# Antibody swaps against an HTH merR-type domain-containing protein

The target is an HTH merR-type domain-containing protein from unclassified Candidatus Omnitrophota.

Target sequence: MATSSRLYGSIEAAKEIGISLRQLYHWVDSLRVVTPKRYPYGMRKFRRFTEKDILTLRKMKEIVDWGYTLTAAVNMLKEQQSTSDGTANHE

Starting antibody, numbered sequentially along each chain: VH: QVQLVQSGAEVKKPGSSVKVSCKASGGTSTLLGISWVRQAPGQGLEWMGGILSLFGLPNYAQKFQGRVTITADESTSTAYMELSSLRSEDTAVYYCARKGNDYDSTSPSSWQAFAIWGQGTTVTVSS VL: QSALTQPASVSASPGQSITISCTGTSSEQVNPPRASWYQQHPGKAPKLLIFDASKRSSGVSHRFSGSKSGNTASLTISGLQAEDEADYYCSSLTHGPRIVFGTGTKVTVL

All structures and binding effects described here are computed, not measured.

## Mutant 1

Heavy-chain Leu52 in CDR-H2 rests against target Glu62, Ile63 and Trp66, and its neighbour Ser53 makes a backbone hydrogen bond to Glu62. What happens with L52V and S53R?

Result: Predicted affinity is much lower, and the starting antibody remains the template. The antibody cannot be placed reliably on the target. Valine may fall short of the surface leucine covers, or arginine may crowd the loop.

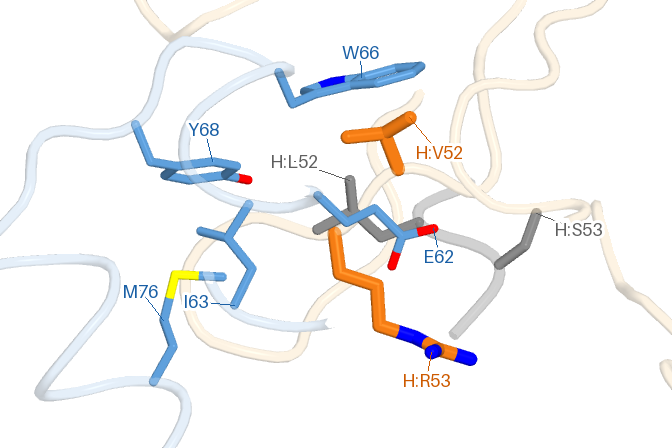
Heavy-chain L52V and S53R overlaid on the template's pose near target Glu62, Ile63 and Trp66, with old side chains gray, new ones orange and target residues blue. In every panel, a dashed line is a polar contact in that particular model; the text goes by what most predictions agree on, which may be fewer bonds.

## Mutant 2

Heavy-chain Leu32 in CDR-H1 only grazes target Glu62. How does L32G fare?

Result: It comes out behind in the prediction, with no dependable binding position. So faint a contact does not explain the loss, though glycine might loosen the loop in this template.

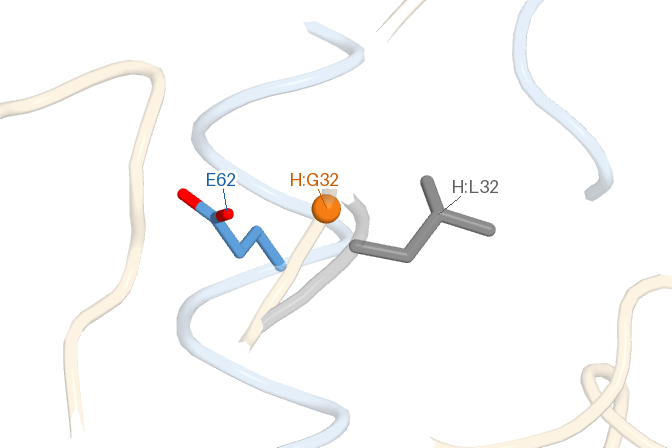
Heavy-chain L32G overlaid on the template's pose beside target Glu62.

## Mutant 3

Heavy-chain Gly33, also in CDR-H1, lies at the edge of contact with target Glu62 and Trp66. What does G33E do?

Result: The mutant falls far behind in the prediction, and its placement is uncertain. There may be little room for a side chain here, and an acid would also face the negative charge of target Glu62.

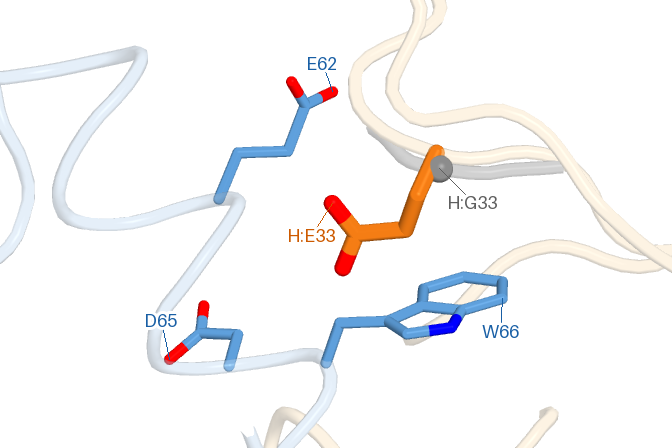
Heavy-chain G33E overlaid on the template's pose near target Glu62, Asp65 and Trp66.

## Mutant 4

Heavy-chain Phe55 in CDR-H2 lies against target Ile63, Met76, Leu77 and Gln80, with backbone hydrogen bonds to Glu62 and Gln80. Heavy-chain Leu52 covers target Glu62, Ile63 and Trp66, while heavy-chain Gln112 and light-chain Ala53 have no lasting contacts. What follows from heavy-chain L52I, F55L and Q112A with light-chain A53V?

Result: Predicted affinity drops sharply, and no trustworthy pose emerges. Both CDR-H2 swaps stay hydrophobic, so shape may matter as well as oiliness, but none of the four swaps can be singled out.

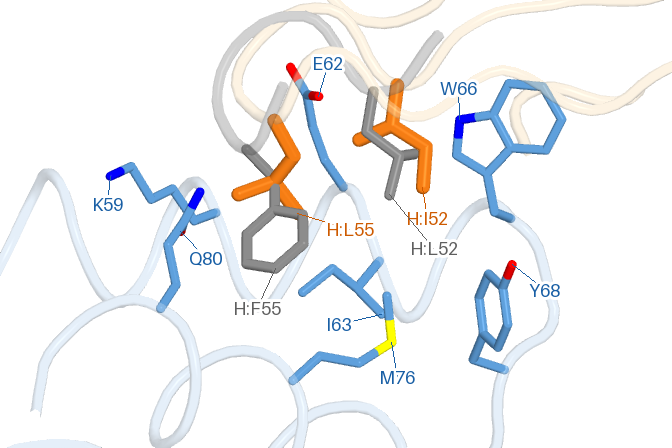
Heavy-chain F55L and L52I with target residues including Ile63, Trp66, Met76 and Gln80.

## Mutant 5

Heavy-chain Thr30 in CDR-H1 brushes target Arg58, heavy-chain Ser53 bonds through the backbone to target Glu62, and heavy-chain Ser110 and Trp111 in CDR-H3 skim target Asp65. How do T30R, S53T, S110Y and W111Y fare together?

Result: They come out ahead in the prediction, and this mutant becomes the template. Arg30 forms a salt bridge with target Glu16, although it also nears the positive Arg58. Thr53 keeps the backbone bond to target Glu62 and adds another hydrogen bond to it. Tyr110 reaches farther than serine, hydrogen-bonding to target Gln23 and leaning on Val64, while Tyr111 stays marginal. Any of the added contacts could contribute.

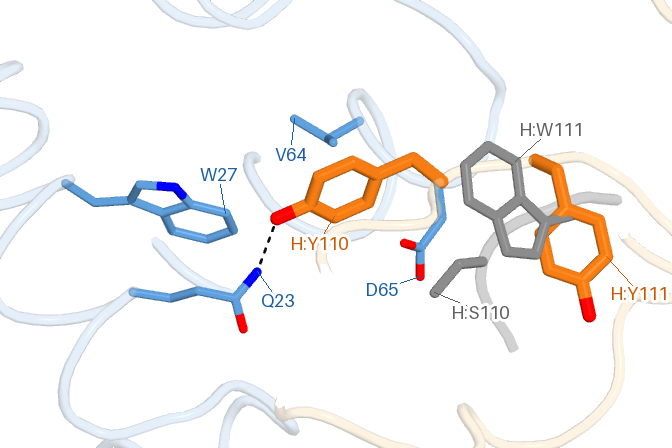
Heavy-chain W111Y and S110Y with target Gln23, Trp27, Val64 and Asp65.

## Mutant 6

Heavy-chain Gly33 now makes a backbone hydrogen bond to target Glu62. In CDR-H2, Ile51 grazes target Trp66, Leu52 covers Glu62, Ile63 and Trp66, and Leu54 lies against Arg58 and Glu62, with a backbone bond to the latter. What about heavy-chain G33H, I51L, L52Y and L54E?

Result: Predicted affinity is far lower than the template's, with no credible pose. Histidine and tyrosine may be too bulky for this close-fitting region, and Glu54 could be repelled by target Glu62.

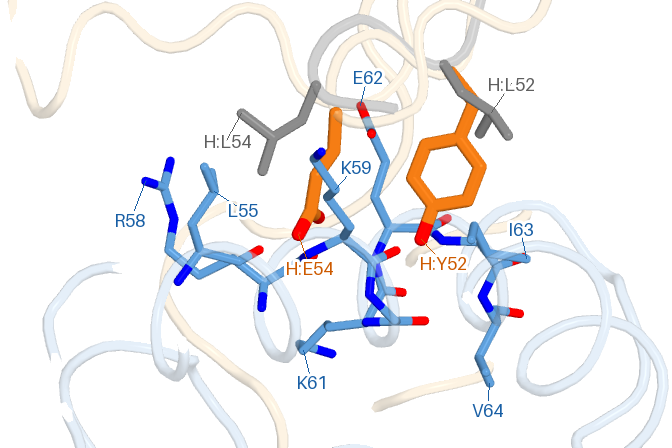
Heavy-chain L52Y and L54E overlaid on the template's pose along target Leu55 and Arg58 through Val64.

## Mutant 7

Light-chain Pro97 in CDR-L3 sits against target Trp66 and Tyr68, with a backbone hydrogen bond to Trp66. Heavy-chain Tyr110 meets target Gln23 and Val64, heavy-chain Leu57 skims target Tyr68 and Met76, and heavy-chain Ser105 has no steady partner. What comes of heavy-chain L57N, S105P and Y110D with light-chain P97V?

Result: The prediction puts this mutant far behind. Val97 retains only target Tyr68, and none of the new heavy-chain residues holds a contact. Heavy-chain Arg30 also loses its salt bridge, and heavy-chain Asp102 moves away from target Lys61 and Asp65. The loss probably reflects several contacts failing together.

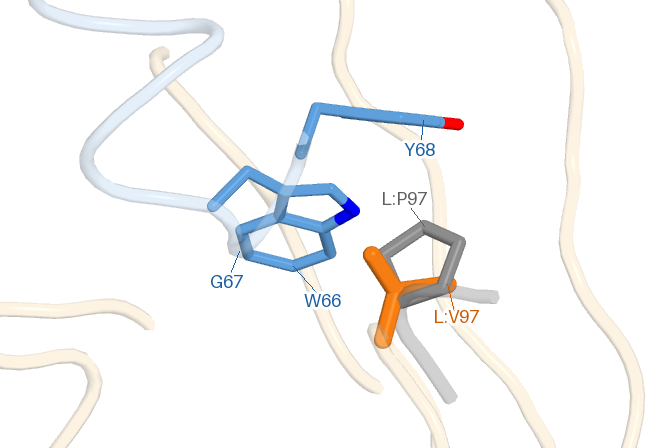
Light-chain P97V with target Trp66, Gly67 and Tyr68.

## Mutant 8

Heavy-chain Phe55 fits among target Ile63, Met76, Leu77 and Gln80. What is the effect of F55E alone?

Result: Predicted affinity falls steeply, and the antibody has no well-defined position. This single swap shows how much position 55 matters. Glutamate likely fails to replace the ring's packing, and burying its charge in a largely nonpolar patch would be costly.

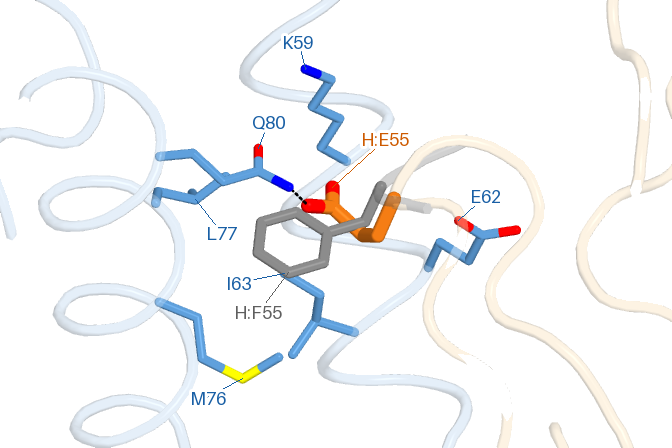
Heavy-chain F55E with target residues including Ile63, Met76, Leu77 and Gln80.

## Mutant 9

Heavy-chain Ile51 makes glancing contact with target Trp66. What happens when I51M accompanies F55E, at the ring that meets target Ile63, Met76 and Leu77?

Result: The pair comes out far behind in the prediction, again without a reliable pose. F55E does that by itself, and methionine offers no evident rescue.

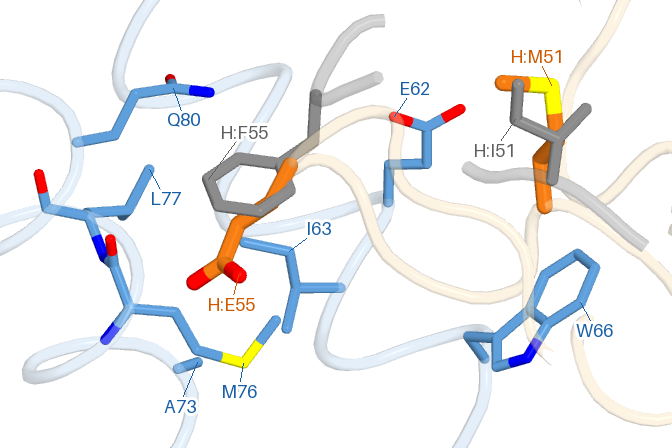
Heavy-chain F55E and I51M overlaid on the template's pose near target Ile63, Trp66, Met76 and Leu77.

## Mutant 10

Heavy-chain Asp104 in CDR-H3 has no steady contact, while light-chain Pro97 meets target Trp66 and Tyr68. How do heavy-chain D104N and light-chain P97Y compare with the template?

Result: Predicted affinity is higher, and both swaps pass into the new template. Tyr97 keeps the backbone bond to target Trp66 and now lies against Gly67 and Tyr68. Asn104 has no steady partner, but heavy-chain Asp102 leaves both target Lys61 and the like-charged Asp65. The ring's fit against the target loop, reduced repulsion, or both could account for the gain.

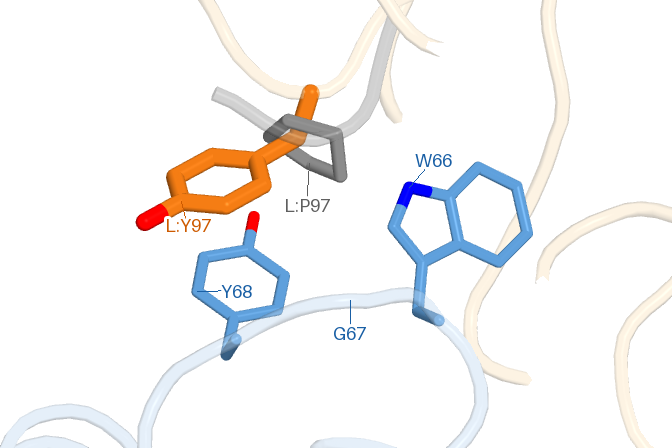
Light-chain P97Y with target Trp66, Gly67 and Tyr68.

## Mutant 11

Heavy-chain Ser35 and Ile51 graze target Trp66, heavy-chain Leu52 covers target Glu62, Ile63 and Trp66, and heavy-chain Tyr103 in CDR-H3 brushes target Gly18. What do S35L, I51V, L52E and Y103W do?

Result: They land far behind in the prediction, and the pose is unresolved. L52E is a plausible cause, since it trades nonpolar packing for an acid beside target Glu62. Every mutant that replaces Leu52 fares badly, though each carries other swaps too.

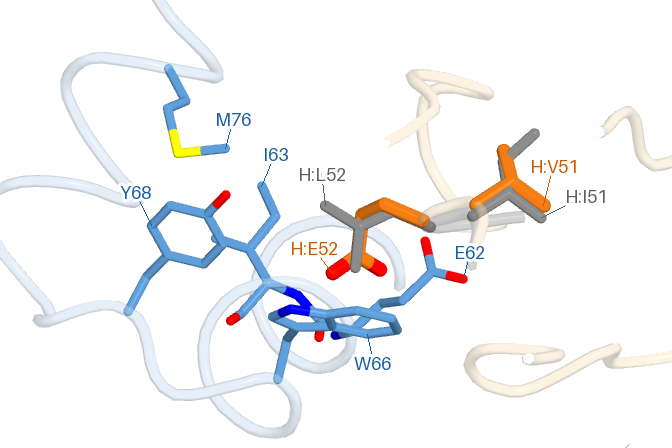
Heavy-chain L52E and I51V overlaid on the template's pose near target Glu62, Ile63 and Trp66.

## Mutant 12

Heavy-chain Tyr103 lightly meets target Gly18, and light-chain Leu93 in CDR-L3 skims target Trp66 and Gly67. What about heavy-chain Y103F with light-chain L93P?

Result: Predicted affinity is about the same, so the template stays. Phe103 settles against target Lys15, Pro93 has no lasting contact, and heavy-chain Trp47 in the framework loses its packing against target Trp66. Gains and losses may cancel.

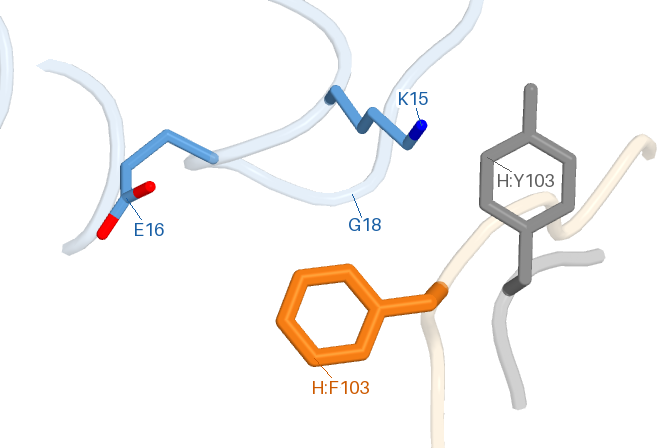
Heavy-chain Y103F with target Lys15, Glu16 and Gly18.

## Mutant 13

Heavy-chain Ile51 has only its faint contact with target Trp66. How does I51M do on its own?

Result: It comes out level in the prediction and is not kept. Methionine is just as peripheral, which probably explains the tolerance. Elsewhere, one like-charge pairing replaces another: heavy-chain Asp102 approaches target Asp65 as heavy-chain Lys99 leaves target Lys61.

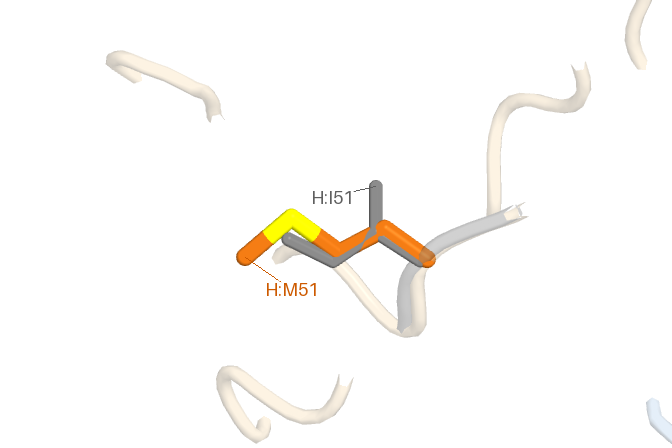
Heavy-chain I51M, with no target residue near enough to be drawn.

## Mutant 14

Heavy-chain Leu57 skims target Tyr68 and Met76, and heavy-chain Tyr111 skims target Asp65 and Trp66. Heavy-chain Asp102 and light-chain Ile99 have no steady partners. What follows from heavy-chain L57E, D102N and Y111R with light-chain I99R?

Result: Predicted affinity hardly moves, and the template is unchanged. Light-chain Arg99 lies against target Trp66 and hydrogen-bonds to its backbone, and light-chain Leu93 gains contact with target Gly67. The new heavy-chain residues contribute little contact, while heavy-chain Arg30 loses its packing against target Arg58 and its bond to the Glu16 backbone. These changes may offset each other.

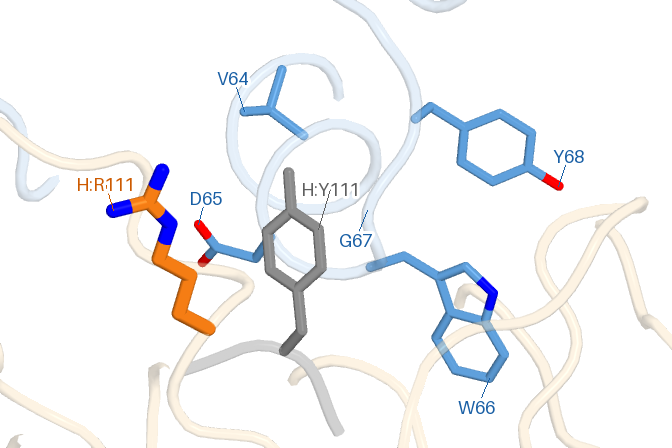
Heavy-chain Y111R with target Val64 through Tyr68.

## Mutant 15

Heavy-chain Leu32 still just grazes target Glu62. What does L32G do in the present template?

Result: It comes out ahead in the prediction and is kept. Gly32 remains marginal, but the pose shifts. Heavy-chain Leu54 trades packing against target Glu62 for Leu55 and Lys59. Heavy-chain Lys99 gives up its salt bridge with target Asp65 but escapes the like-charged Lys61, while heavy-chain Glu74 nears target Glu62. The same swap is behind in mutant 2, so its effect seems to depend on context. Added flexibility may pay off only once other contacts support the antibody.

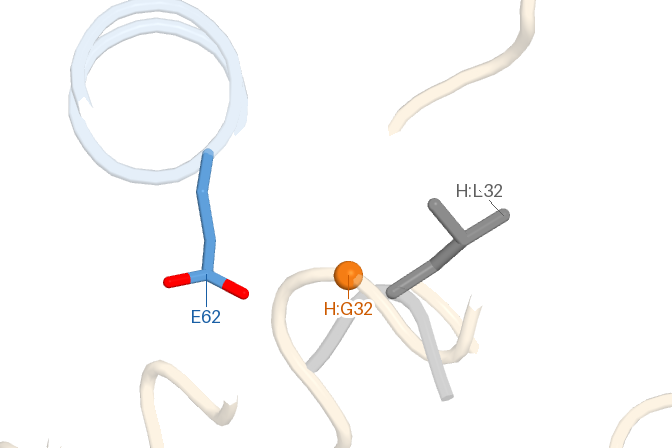
Heavy-chain L32G beside target Glu62.

## What the predictions favor

Mutant 15 is the best design overall, with a confidently modelled interface and much higher predicted affinity than the start. It carries heavy-chain T30R, L32G, S53T, D104N, S110Y and W111Y, plus light-chain P97Y.

Final sequence: VH: QVQLVQSGAEVKKPGSSVKVSCKASGGTSRLGGISWVRQAPGQGLEWMGGILTLFGLPNYAQKFQGRVTITADESTSTAYMELSSLRSEDTAVYYCARKGNDYNSTSPSYYQAFAIWGQGTTVTVSS VL: QSALTQPASVSASPGQSITISCTGTSSEQVNPPRASWYQQHPGKAPKLLIFDASKRSSGVSHRFSGSKSGNTASLTISGLQAEDEADYYCSSLTHGYRIVFGTGTKVTVL

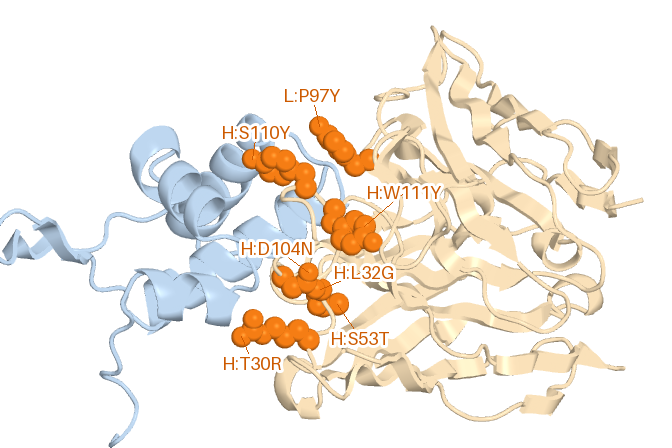
The whole final complex, with the target pale blue, the antibody pale orange and side chains that differ from the start as orange spheres.

The predictions favor a hydrophobic CDR-H2 set against the target's helices. Heavy-chain Leu52 covers target Ile63 and Trp66, Leu54 lies along Leu55, Arg58 and Lys59, and the Phe55 ring meets Ile63, Met76, Leu77 and Gln80. Target Glu62 takes hydrogen bonds from heavy-chain residues 53 to 55, with a small hydroxyl side chain suiting position 53.

Around this core, the favored design has aromatic rings at heavy-chain 47 for target Trp66, heavy-chain 103 for target Ile19 and Ser20, heavy-chain 110 for target Val64, and light-chain 97 for target Gly67 and Tyr68. Heavy-chain Arg30 supplies a positive partner for target Glu16. Several of these arrive with other swaps, so their separate worth is uncertain.

The clearest swaps to avoid put glutamate at heavy-chain 33 or 55. Acids at heavy-chain 52, 54 or 110 and reshaping of Leu52 also look unfavorable, though only in combinations. Heavy-chain 51 tolerates methionine, and glycine at heavy-chain 32 is favored only in the later template.